# An antibody Fv against the tRNA-binding domain of phenylalanine–tRNA ligase

The target was the tRNA-binding domain of the phenylalanine–tRNA ligase beta subunit from Helicobacter hepaticus.

Target (residues unprefixed): LKMPQKVVVGKILSLTPHPDADKLNVCKVSIGSQELQIVCGANNVKANQYVAVALEGAVIPHTKSGEIVIKQTNLRGIESCGMLCSSVELGLPKINDGIMVLDSTAGHLELGVELG

Starting Fv (heavy chain H: and light chain L:, each numbered sequentially): VH: EVQLLESGGGLVQPGGSLRLSCAASGFTVDEYGMSWVRQAPGKGLEWVSSIDEQRGSTYYADSVKGRFTISRDNSKNTLYLQMNSLRAEDTAVYYCARIDGYYYSDDYALGVWGQGTTVTVSS VL: QAVLTQPASLSASPGASASLTCTLRSGLNVGKAMIYWYQQKPGSPPQYLLRYYSDLDKQQGSGVPSRFSGSKDASANAGILLISGLQSEDEADYYCMIDDKKLLVFGGGTKLTVL

The two are predicted to dock like this:
Amino acid sequence: LKMPQKVVVGKILSLTPHPDADKLNVCKVSIGSQELQIVCGANNVKANQYVAVALEGAVIPHTKSGEIVIKQTNLRGIESCGMLCSSVELGLPKINDGIMVLDSTAGHLELGVELG
Amino acid sequence: EVQLLESGGGLVQPGGSLRLSCAASGFTVDEYGMSWVRQAPGKGLEWVSSIDEQRGSTYYADSVKGRFTISRDNSKNTLYLQMNSLRAEDTAVYYCARIDGYYYSDDYALGVWGQGTTVTVSS
Amino acid sequence: QAVLTQPASLSASPGASASLTCTLRSGLNVGKAMIYWYQQKPGSPPQYLLRYYSDLDKQQGSGVPSRFSGSKDASANAGILLISGLQSEDEADYYCMIDDKKLLVFGGGTKLTVL
């Protein structure tokens, strides 16, 4: 199976705890051409990580809710414009506990480039 | 089909102990947060305890803290509530419930409930 | 004081609407709370109805008719469950719930009678 379309390399620039949610962080994520606000509940999110960013319209096959289509959403009053994906959600073997962290030291990672 | 089935209720004297079980089917018990909610005769719902799906962190109502322990056994796909130092006010129907939200959404909706098991604490 | 306060009972006629309130105690802000609602009929476990944070962040429970809806009254610091087009099967106990730092708290419940 091929990697879902509209899943790109991004970099977490910063994050802050969500003011009204116990598990969530509000992340600022660069995809090169723009910065996105993405709310994420994974416990391994950190600034400066390279991550898999599902953009609006991406079809993510293996979430806990099954297949979902990424859209702009509101999570307890905070807008989220994408999703930081785990490897399993993308149909890959488990790589991390939480979101998939891309290894920028093993090769060139260019922000905004599709992973598939 | 997703189902929860509680067992282990019964009559026990004050100060006694009892372990409730909640057998899960149609999902694995560590995929979701899980809760125990009780209801005393003729009264409303009272949350008792939860265990989350990530690291299995546990949370307790003040009324049971130090006396009750929530746990799960993934090999048996079963949630447990160990109840020690029981008191008359612990008399209730105990429900097992699944927290249907995944942690992305910070959603604590109790979307799946068992039928309950009755605990009576009386001398 | 109770964290969540619900009136003990409410009556309404078939076909009318019922507005069930869930008032948060002083020190809590309904605008920052997710309000969950449950229905319980005699002899049965509760069933999840819906949750409401805002019109942009709400969810209807599986199989729950659209005549059940959530809202908030900020001036009363209360969550609201609206049941329109009341039917006899809506006669039940209704509980609100919030989450606060991963702890769950129920209201005392409202018995709805459909006359």
């Amino acid at each position: 199976l091929k990697m879902p379309q509209k899943v790109v390399v991004g970099k977490i620039l910063s994050l802050t705890p969500h003011p009204d949610a116990d598990k969530l962080n509000v992340c600022k994520v660069s995809i090169g051409s723009q910065e996105l606000q993405i709310v994420c509940g994974a416990n391994n999110v950190k600034a400066n990580q390279y991550v898999a960013v599902a953009l609006e319209g991406a079809v993510i096959p293996h979430t806990k809710s099954g297949e979902i289509v990424i859209k702009q959403t509101n999570l307890r009053g905070i807008e989220s414009c994408g999703m930081l994906c785990s490897s399993v959600e993308l149909g890959l073997p488990k790589i991390n506990d939480g979101i998939m962290v891309l290894d920028s030291t093993a090769g060139h990672l260019e922000l905004g480039v599709e992973l598939g | 089909e997703v189902q929860l089935l509680e067992s282990g209720g019964g009559l026990v004297q004050p100060g006694g102990s009892l372990r409730l079980s909640c057998a899960a089917s149609g999902f694995t018990v560590d995929e979701y947060g899980m809760s125990w909610v009780r209801q005393a005769p003729g009264k409303g719902l009272e949350w008792v305890s939860s265990i989350d799906e990530q690291r299995g962190s546990t949370y307790y109502a003040d009324s049971v803290k130090g006396r009750f322990t929530i746990s799960r056994d993934n090999s048996k796909n079963t949630l447990y509530l160990q109840m020690n130092s029981l008191r008359a006010e612990d008399t209730a129907v105990y429900y097992c419930a699944r927290i249907d939200g995944y942690y992305y959404s910070d959603d604590y909706a109790l979307g799946v409930w068992g039928q309950g098991t009755t605990v009576t604490v009386s001398s | 004081q109770a964290v969540l306060t619900q009136p003990a009972s409410l009556s309404a006629s078939p076909g009318a609407s019922a507005s069930l309130t869930c008032t948060l105690r002083s020190g809590l802000n309904v605008g920052k709370a997710m309000i969950y609602w449950y229905q319980q009929k005699p002899g049965s476990p509760p069933q999840y109805l819906l949750r409401y944070y805002s019109d942009l962040d709400k969810q209807q429970g599986s199989g729950v008719p659209s005549r059940f809806s959530g809202s908030k009254d900020a001036s009363a610091n209360a969550g609201i469950l609206l049941i329109s087009g009341l039917q006899s099967e809506d006669e039940a106990d209704y509980y609100c719930m919030i989450d606060d730092k991963k702890l769950l708290v129920f209201g005392g419940g409202t018995k709805l009678t459909v006359l």

All structures and changes in binding described here came from prediction, not measurement.

## Step 1. H:E31Y

With H:E31Y in CDR-H1, predicted binding was essentially unaffected, and the starting design was retained. Both glutamate and tyrosine hydrogen-bonded to K64 through their main chain, which probably explained the tolerance for so different a side chain. A new bond from the H:G101 backbone to K64 brought no evident benefit.

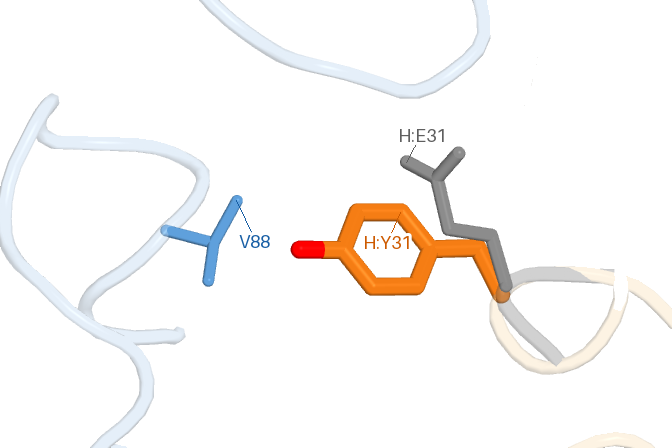
H:E31Y near V88, with the old binder laid onto the new pose (old side chain gray, new one orange, target residues blue). Only one of the repeated predictions is pictured each time, with dashes for its possible hydrogen bonds; the discussion ignores those that don't recur across predictions.

## Step 2. H:Y103F, H:Y104F, L:Y53S and L:D99T

Upon these four mutations, the complex was predicted to form far less readily, and none was kept. In the starting design, H:Y103 lay against G41 and A42, and H:Y104 against M83. L:Y53 rested on R76 and hydrogen-bonded to its backbone, while L:D99 formed a salt bridge with the same arginine.

The variant could not be placed reliably on the target, so its contacts were unknown. Removing partners of R76 was a plausible cause, but could not be separated from the loss of the CDR-H3 hydroxyls.

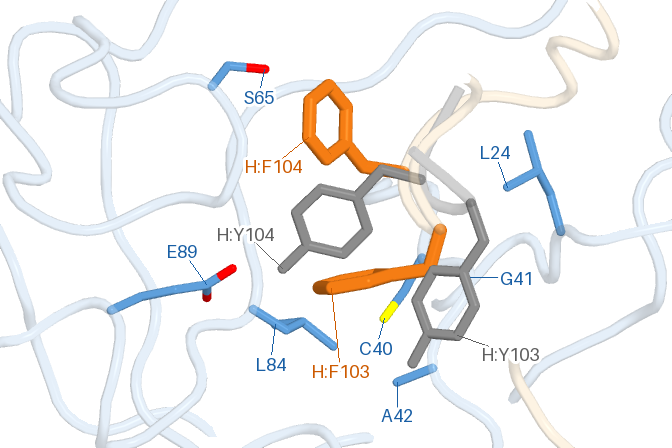
H:Y103F and H:Y104F, with target residues including G41, A42, L84 and E89.

## Step 3. L:K102L

Following L:K102L in CDR-L3, the target was expected to be bound better, and the variant became the best design so far. Leucine preserved the lysine's main-chain hydrogen bond and close contact with D22, and also reached K23. A neutral, aliphatic side chain could presumably settle against the hydrocarbon stem of K23 without the repulsion felt by another lysine.

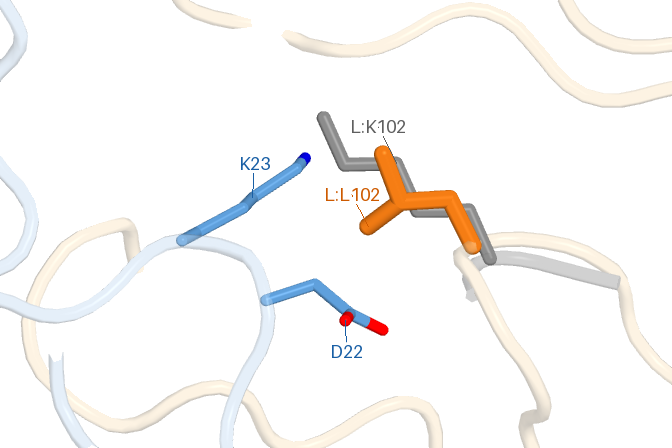
L:K102L beside D22 and K23.

## Step 4. H:E31D, H:Q54N, L:K32R and L:L56S

This variant's computed affinity was lower than that of the best design so far, and it was set aside. In the parent model, H:Q54 of CDR-H2 fitted against A42 and N43, hydrogen-bonding to the N43 side chain and the backbone of G41 and N43. Asparagine, a methylene shorter, only grazed K94 and D97, and neighbouring H:R55 lost contact with N43.

Elsewhere, H:D31 kept its main-chain bond to K64, L:R32 gained a salt bridge to D20 and a bond to the P19 backbone, and L:S56 exchanged packing against N74 for a hydrogen bond. The lost glutamine network seemed the likeliest cause, although the mutations were made together.

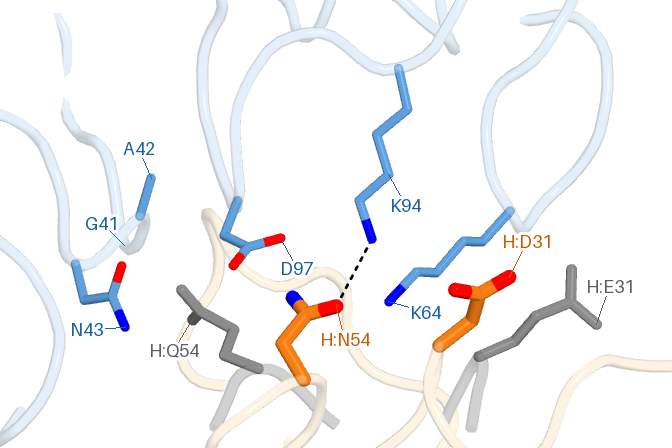
H:Q54N and H:E31D with G41, A42, N43, K64, K94 and D97.

## Step 5. H:Y102E

H:Y102E gave a better predicted binder and was carried forward. The tyrosine in CDR-H3 had only brushed K64 and S65. Glutamate lay against K64 and hydrogen-bonded to T63, S65 and the backbone of K64 and S65. A carboxylate can accept bonds from both hydroxyls and backbone amides, which apparently outweighed the nearby negative charge of E89.

The surrounding contacts also shifted. The H:G101 backbone bonded to K64, H:Y103 moved from G41 and A42 to T63 and K64, and H:Y104 left M83.

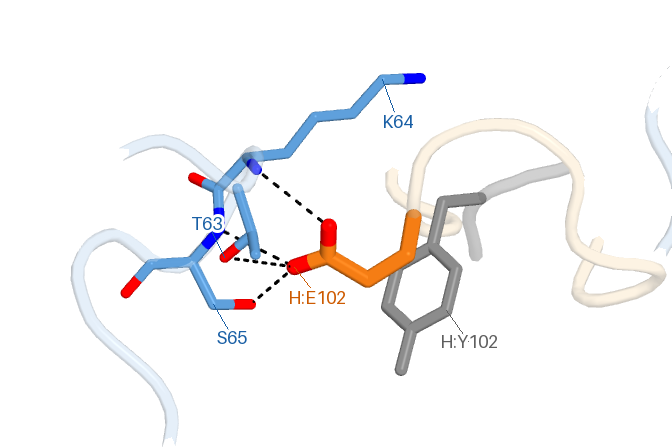
H:Y102E with T63, K64 and S65.

## Step 6. H:D100G, H:S105G, L:D100Q and L:L102R

With these mutations, modelled binding suffered, and the design from step 5 stood. The first three positions had little or no target contact before or after. L:R102 kept its main-chain bond to D22 and its contact with K23, but no longer nestled against D22.

H:Q54 lost its hold on G41 and A42, and H:G101 its bond to K64, despite gains that included a salt bridge from H:E53 to K23. The new glycines may have loosened CDR-H3, but no single mutation could be blamed.

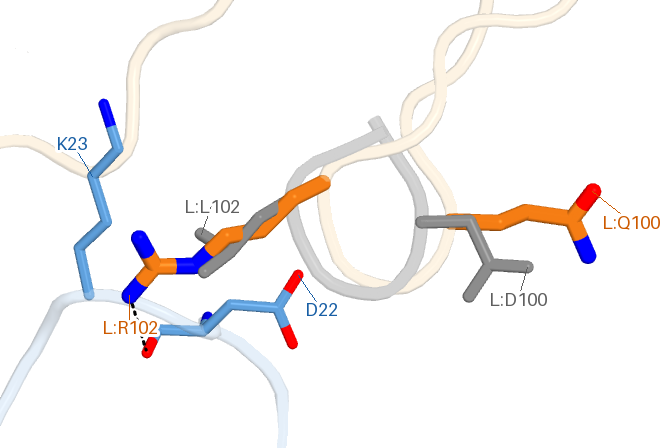
L:L102R and L:D100Q with D22 and K23.

## Step 7. L:D100H

Upon L:D100H, the complex was predicted to form about as readily as before, and aspartate was retained. Either residue at this CDR-L3 position merely skimmed D22. Removing a negative charge near a target acid can help, but this contact was probably too marginal to matter.

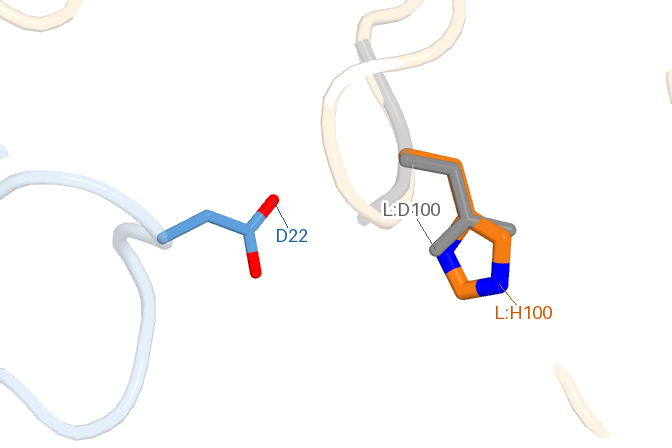
L:D100H near D22.

## Step 8. L:Y53R

Following L:Y53R in CDR-L2, the target was expected to be bound far more weakly, and the mutation was dropped. Tyrosine had rested against R76 while hydrogen-bonding to D20 and the R76 backbone. Arginine still touched R76 but made neither bond, and probably introduced charge repulsion.

The disturbance extended to the heavy chain. H:Q54 lost a bond to N43, and H:Y103 traded T63 and K64 for contact with A42 and bonds to E89 and the L84 backbone.

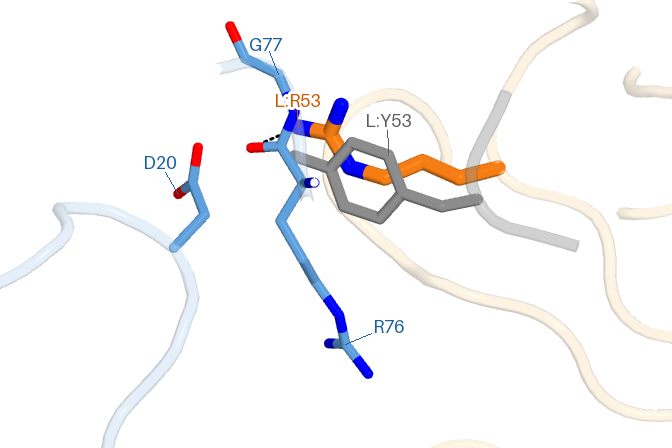
L:Y53R with D20, R76 and G77.

## Step 9. H:E31D

The H:E31D variant's computed affinity was about equal to that of the best design so far, which stayed unchanged. Aspartate made the same main-chain bond to K64 as glutamate and tyrosine had, so the side chain again appeared unimportant. This suggested that the decline in step 4 arose from the other mutations, although the background had since changed.

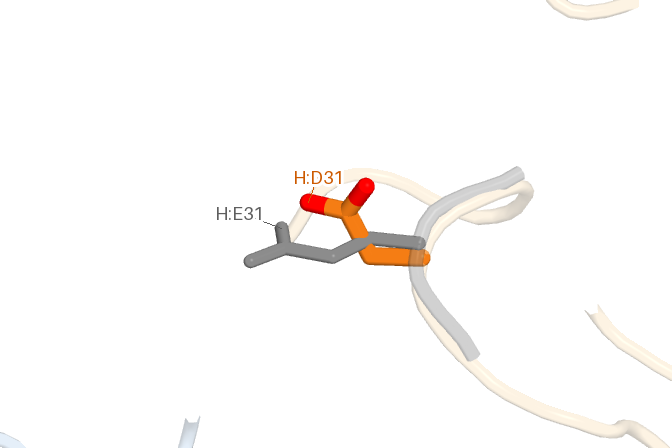
H:E31D, with no target residue close enough to be drawn.

## Step 10. H:Y103P

H:Y103P produced a far worse predicted binder and was discarded. The tyrosine had spanned T63, K64 and E89, whereas proline reached only K64. H:E102 lost its packing and backbone bond with K64, and H:Y104 lost S86, though H:D106 gained a bond to the K23 backbone. Proline restricts the main chain and lacks an amide hydrogen, so it may have distorted CDR-H3 as well as removing an aromatic surface.

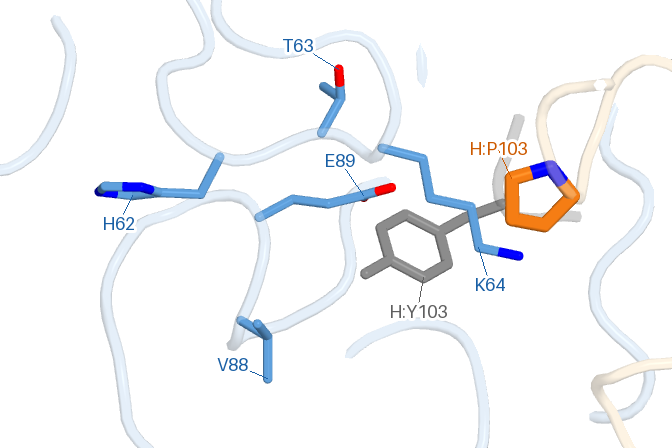
H:Y103P with H62, T63, K64, V88 and E89.

## Step 11. H:E53D, H:D106E, H:L110M and L:A33S

With these four mutations, predicted binding improved, and all entered the best design so far. H:D53 preserved the salt bridge to K64, while positions H:110 and L:33 had no persistent target contact before or after.

The main change in contacts was at H:106 in CDR-H3. Aspartate had bonded to the backbone of D22; glutamate bonded to that of D22, K23 and L24, and lay along the whole stretch from A21. It gave up the salt bridge with R76 but kept its main-chain bond there. L:K32 also gained a salt bridge with D20, and L:Y53 closed against that residue. The longer acid plausibly reached the loop's amides better, but its contribution was not isolated.

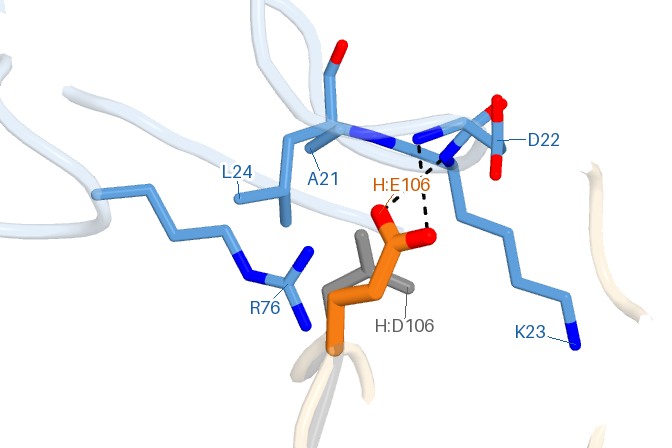
H:D106E with A21, D22, K23, L24 and R76.

## Step 12. L:K32H

Upon L:K32H in CDR-L1, the modelled complex formed about as readily, and lysine stayed. Histidine remained against D20 and replaced the salt bridge with a hydrogen bond. A polar partner for D20 thus seemed sufficient here, even without a full positive charge.

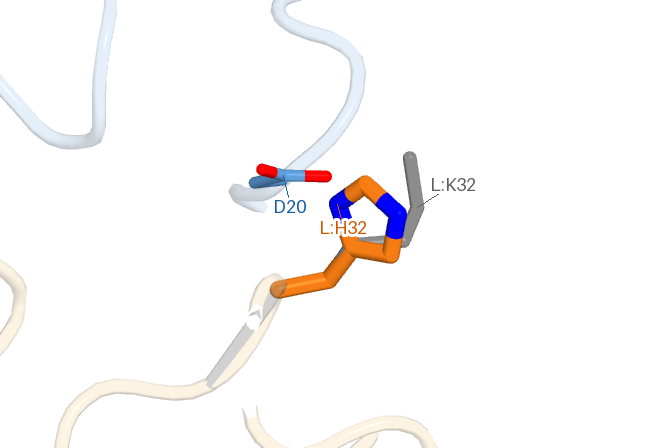
L:K32H beside D20.

## Step 13. H:Q54N, H:E102Y, H:Y108S and L:D57E

Following these mutations, the target was predicted to be bound far worse than by the best design so far, and none was adopted. H:N54 lost the glutamine's network with G41, A42 and N43. H:Y102 leaned on S65 and I68 without the glutamate's hydrogen bonds, and H:G101, H:Y103 and H:Y104 each shed contact.

H:S108 gave up only faint contacts with K23 and R76, while L:E57 added contact with L75 and a bond to the G77 backbone. Steps 4 and 5 pointed to H:54 and H:102 as the probable sources of the loss, though their shares were unresolved.

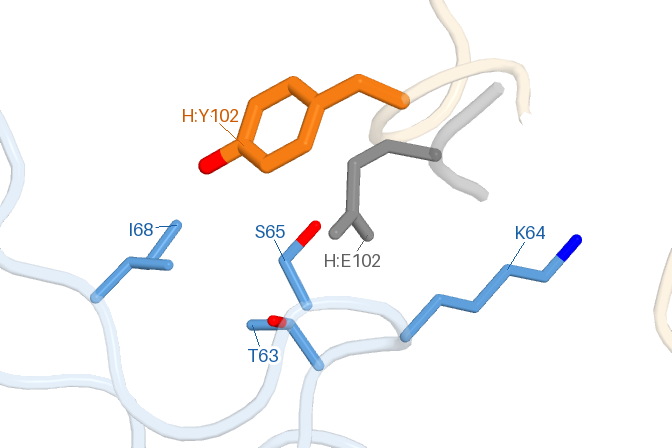
H:E102Y with T63, K64, S65 and I68.

## Step 14. L:D57R

The L:D57R variant's computed affinity was far lower, and aspartate was retained. This CDR-L2 residue had sat against N74 and hydrogen-bonded to the R76 backbone. With arginine, no dependable binding geometry emerged. A likely explanation was that a compact hydrogen-bond acceptor had become a bulky, positive donor beside a target arginine.

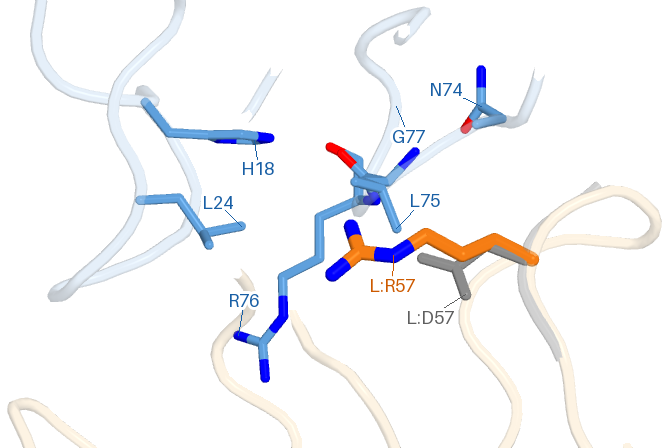
L:D57R laid onto the earlier design's pose, with target residues including N74, L75, R76 and G77.

## Step 15. H:D53T

H:D53T made a worse predicted binder and was not kept. Threonine lost the salt bridge to K64 and found no lasting contact in its place. H:E102 also lost its bond to T63, and H:Y103 withdrew from T63 and K64, while H:Y104 regained M83. Because both glutamate and aspartate had paired with K64, negative charge appeared to be the useful property at this CDR-H2 position.

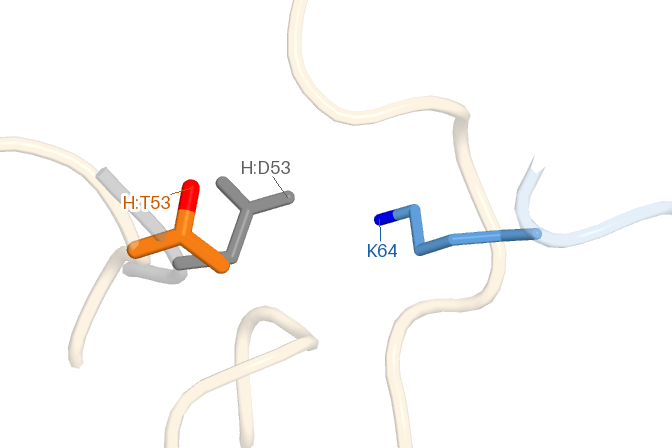
H:D53T near K64.

## The resulting design

The best design overall came from step 11 and carried H:E53D, H:Y102E, H:D106E, H:L110M, L:A33S and L:K102L. It was predicted to bind far better than the starting Fv, with a confidently modelled interface.

Final Fv: VH: EVQLLESGGGLVQPGGSLRLSCAASGFTVDEYGMSWVRQAPGKGLEWVSSIDDQRGSTYYADSVKGRFTISRDNSKNTLYLQMNSLRAEDTAVYYCARIDGEYYSEDYAMGVWGQGTTVTVSS VL: QAVLTQPASLSASPGASASLTCTLRSGLNVGKSMIYWYQQKPGSPPQYLLRYYSDLDKQQGSGVPSRFSGSKDASANAGILLISGLQSEDEADYYCMIDDKLLLVFGGGTKLTVL

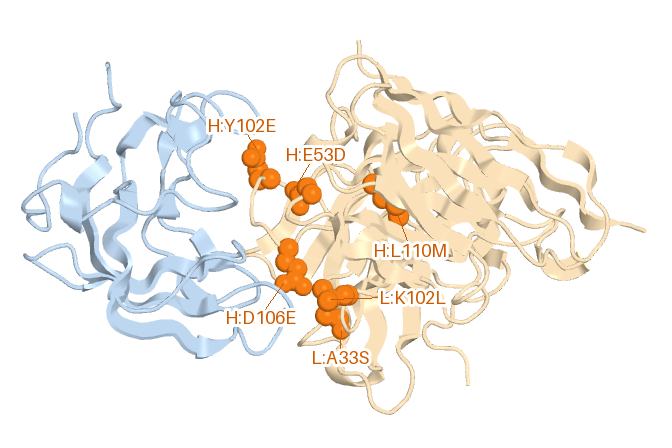
The final complex, with the target pale blue, the binder pale orange and side chains that differ from the start as orange spheres.

## What the target wanted from a binder

The predictions favored acidic side chains that reached the target's loop backbones and basic residues. Glutamate at H:102 engaged T63 to S65, and an acid at H:53 paired with K64. Glutamate at H:106 fitted A21 to L24, although it was favored only as part of a group. Around R76, the preferred models had tyrosine at L:53 and acids at L:57 and L:99.

They also favored leucine at L:102 against D22 and K23, and tyrosine at H:103 across T63, K64 and E89. Glutamine at H:54 and tyrosine at H:104 covered the G41 region, with support only from combined mutations. Positions H:31, L:32 and L:100 tolerated the single substitutions tried.

The predictions argued against arginine at L:53 or L:57, proline at H:103 and removal of the acid at H:53 or H:102. Less certainly, they disfavored shortening H:Q54 or adding glycines to CDR-H3.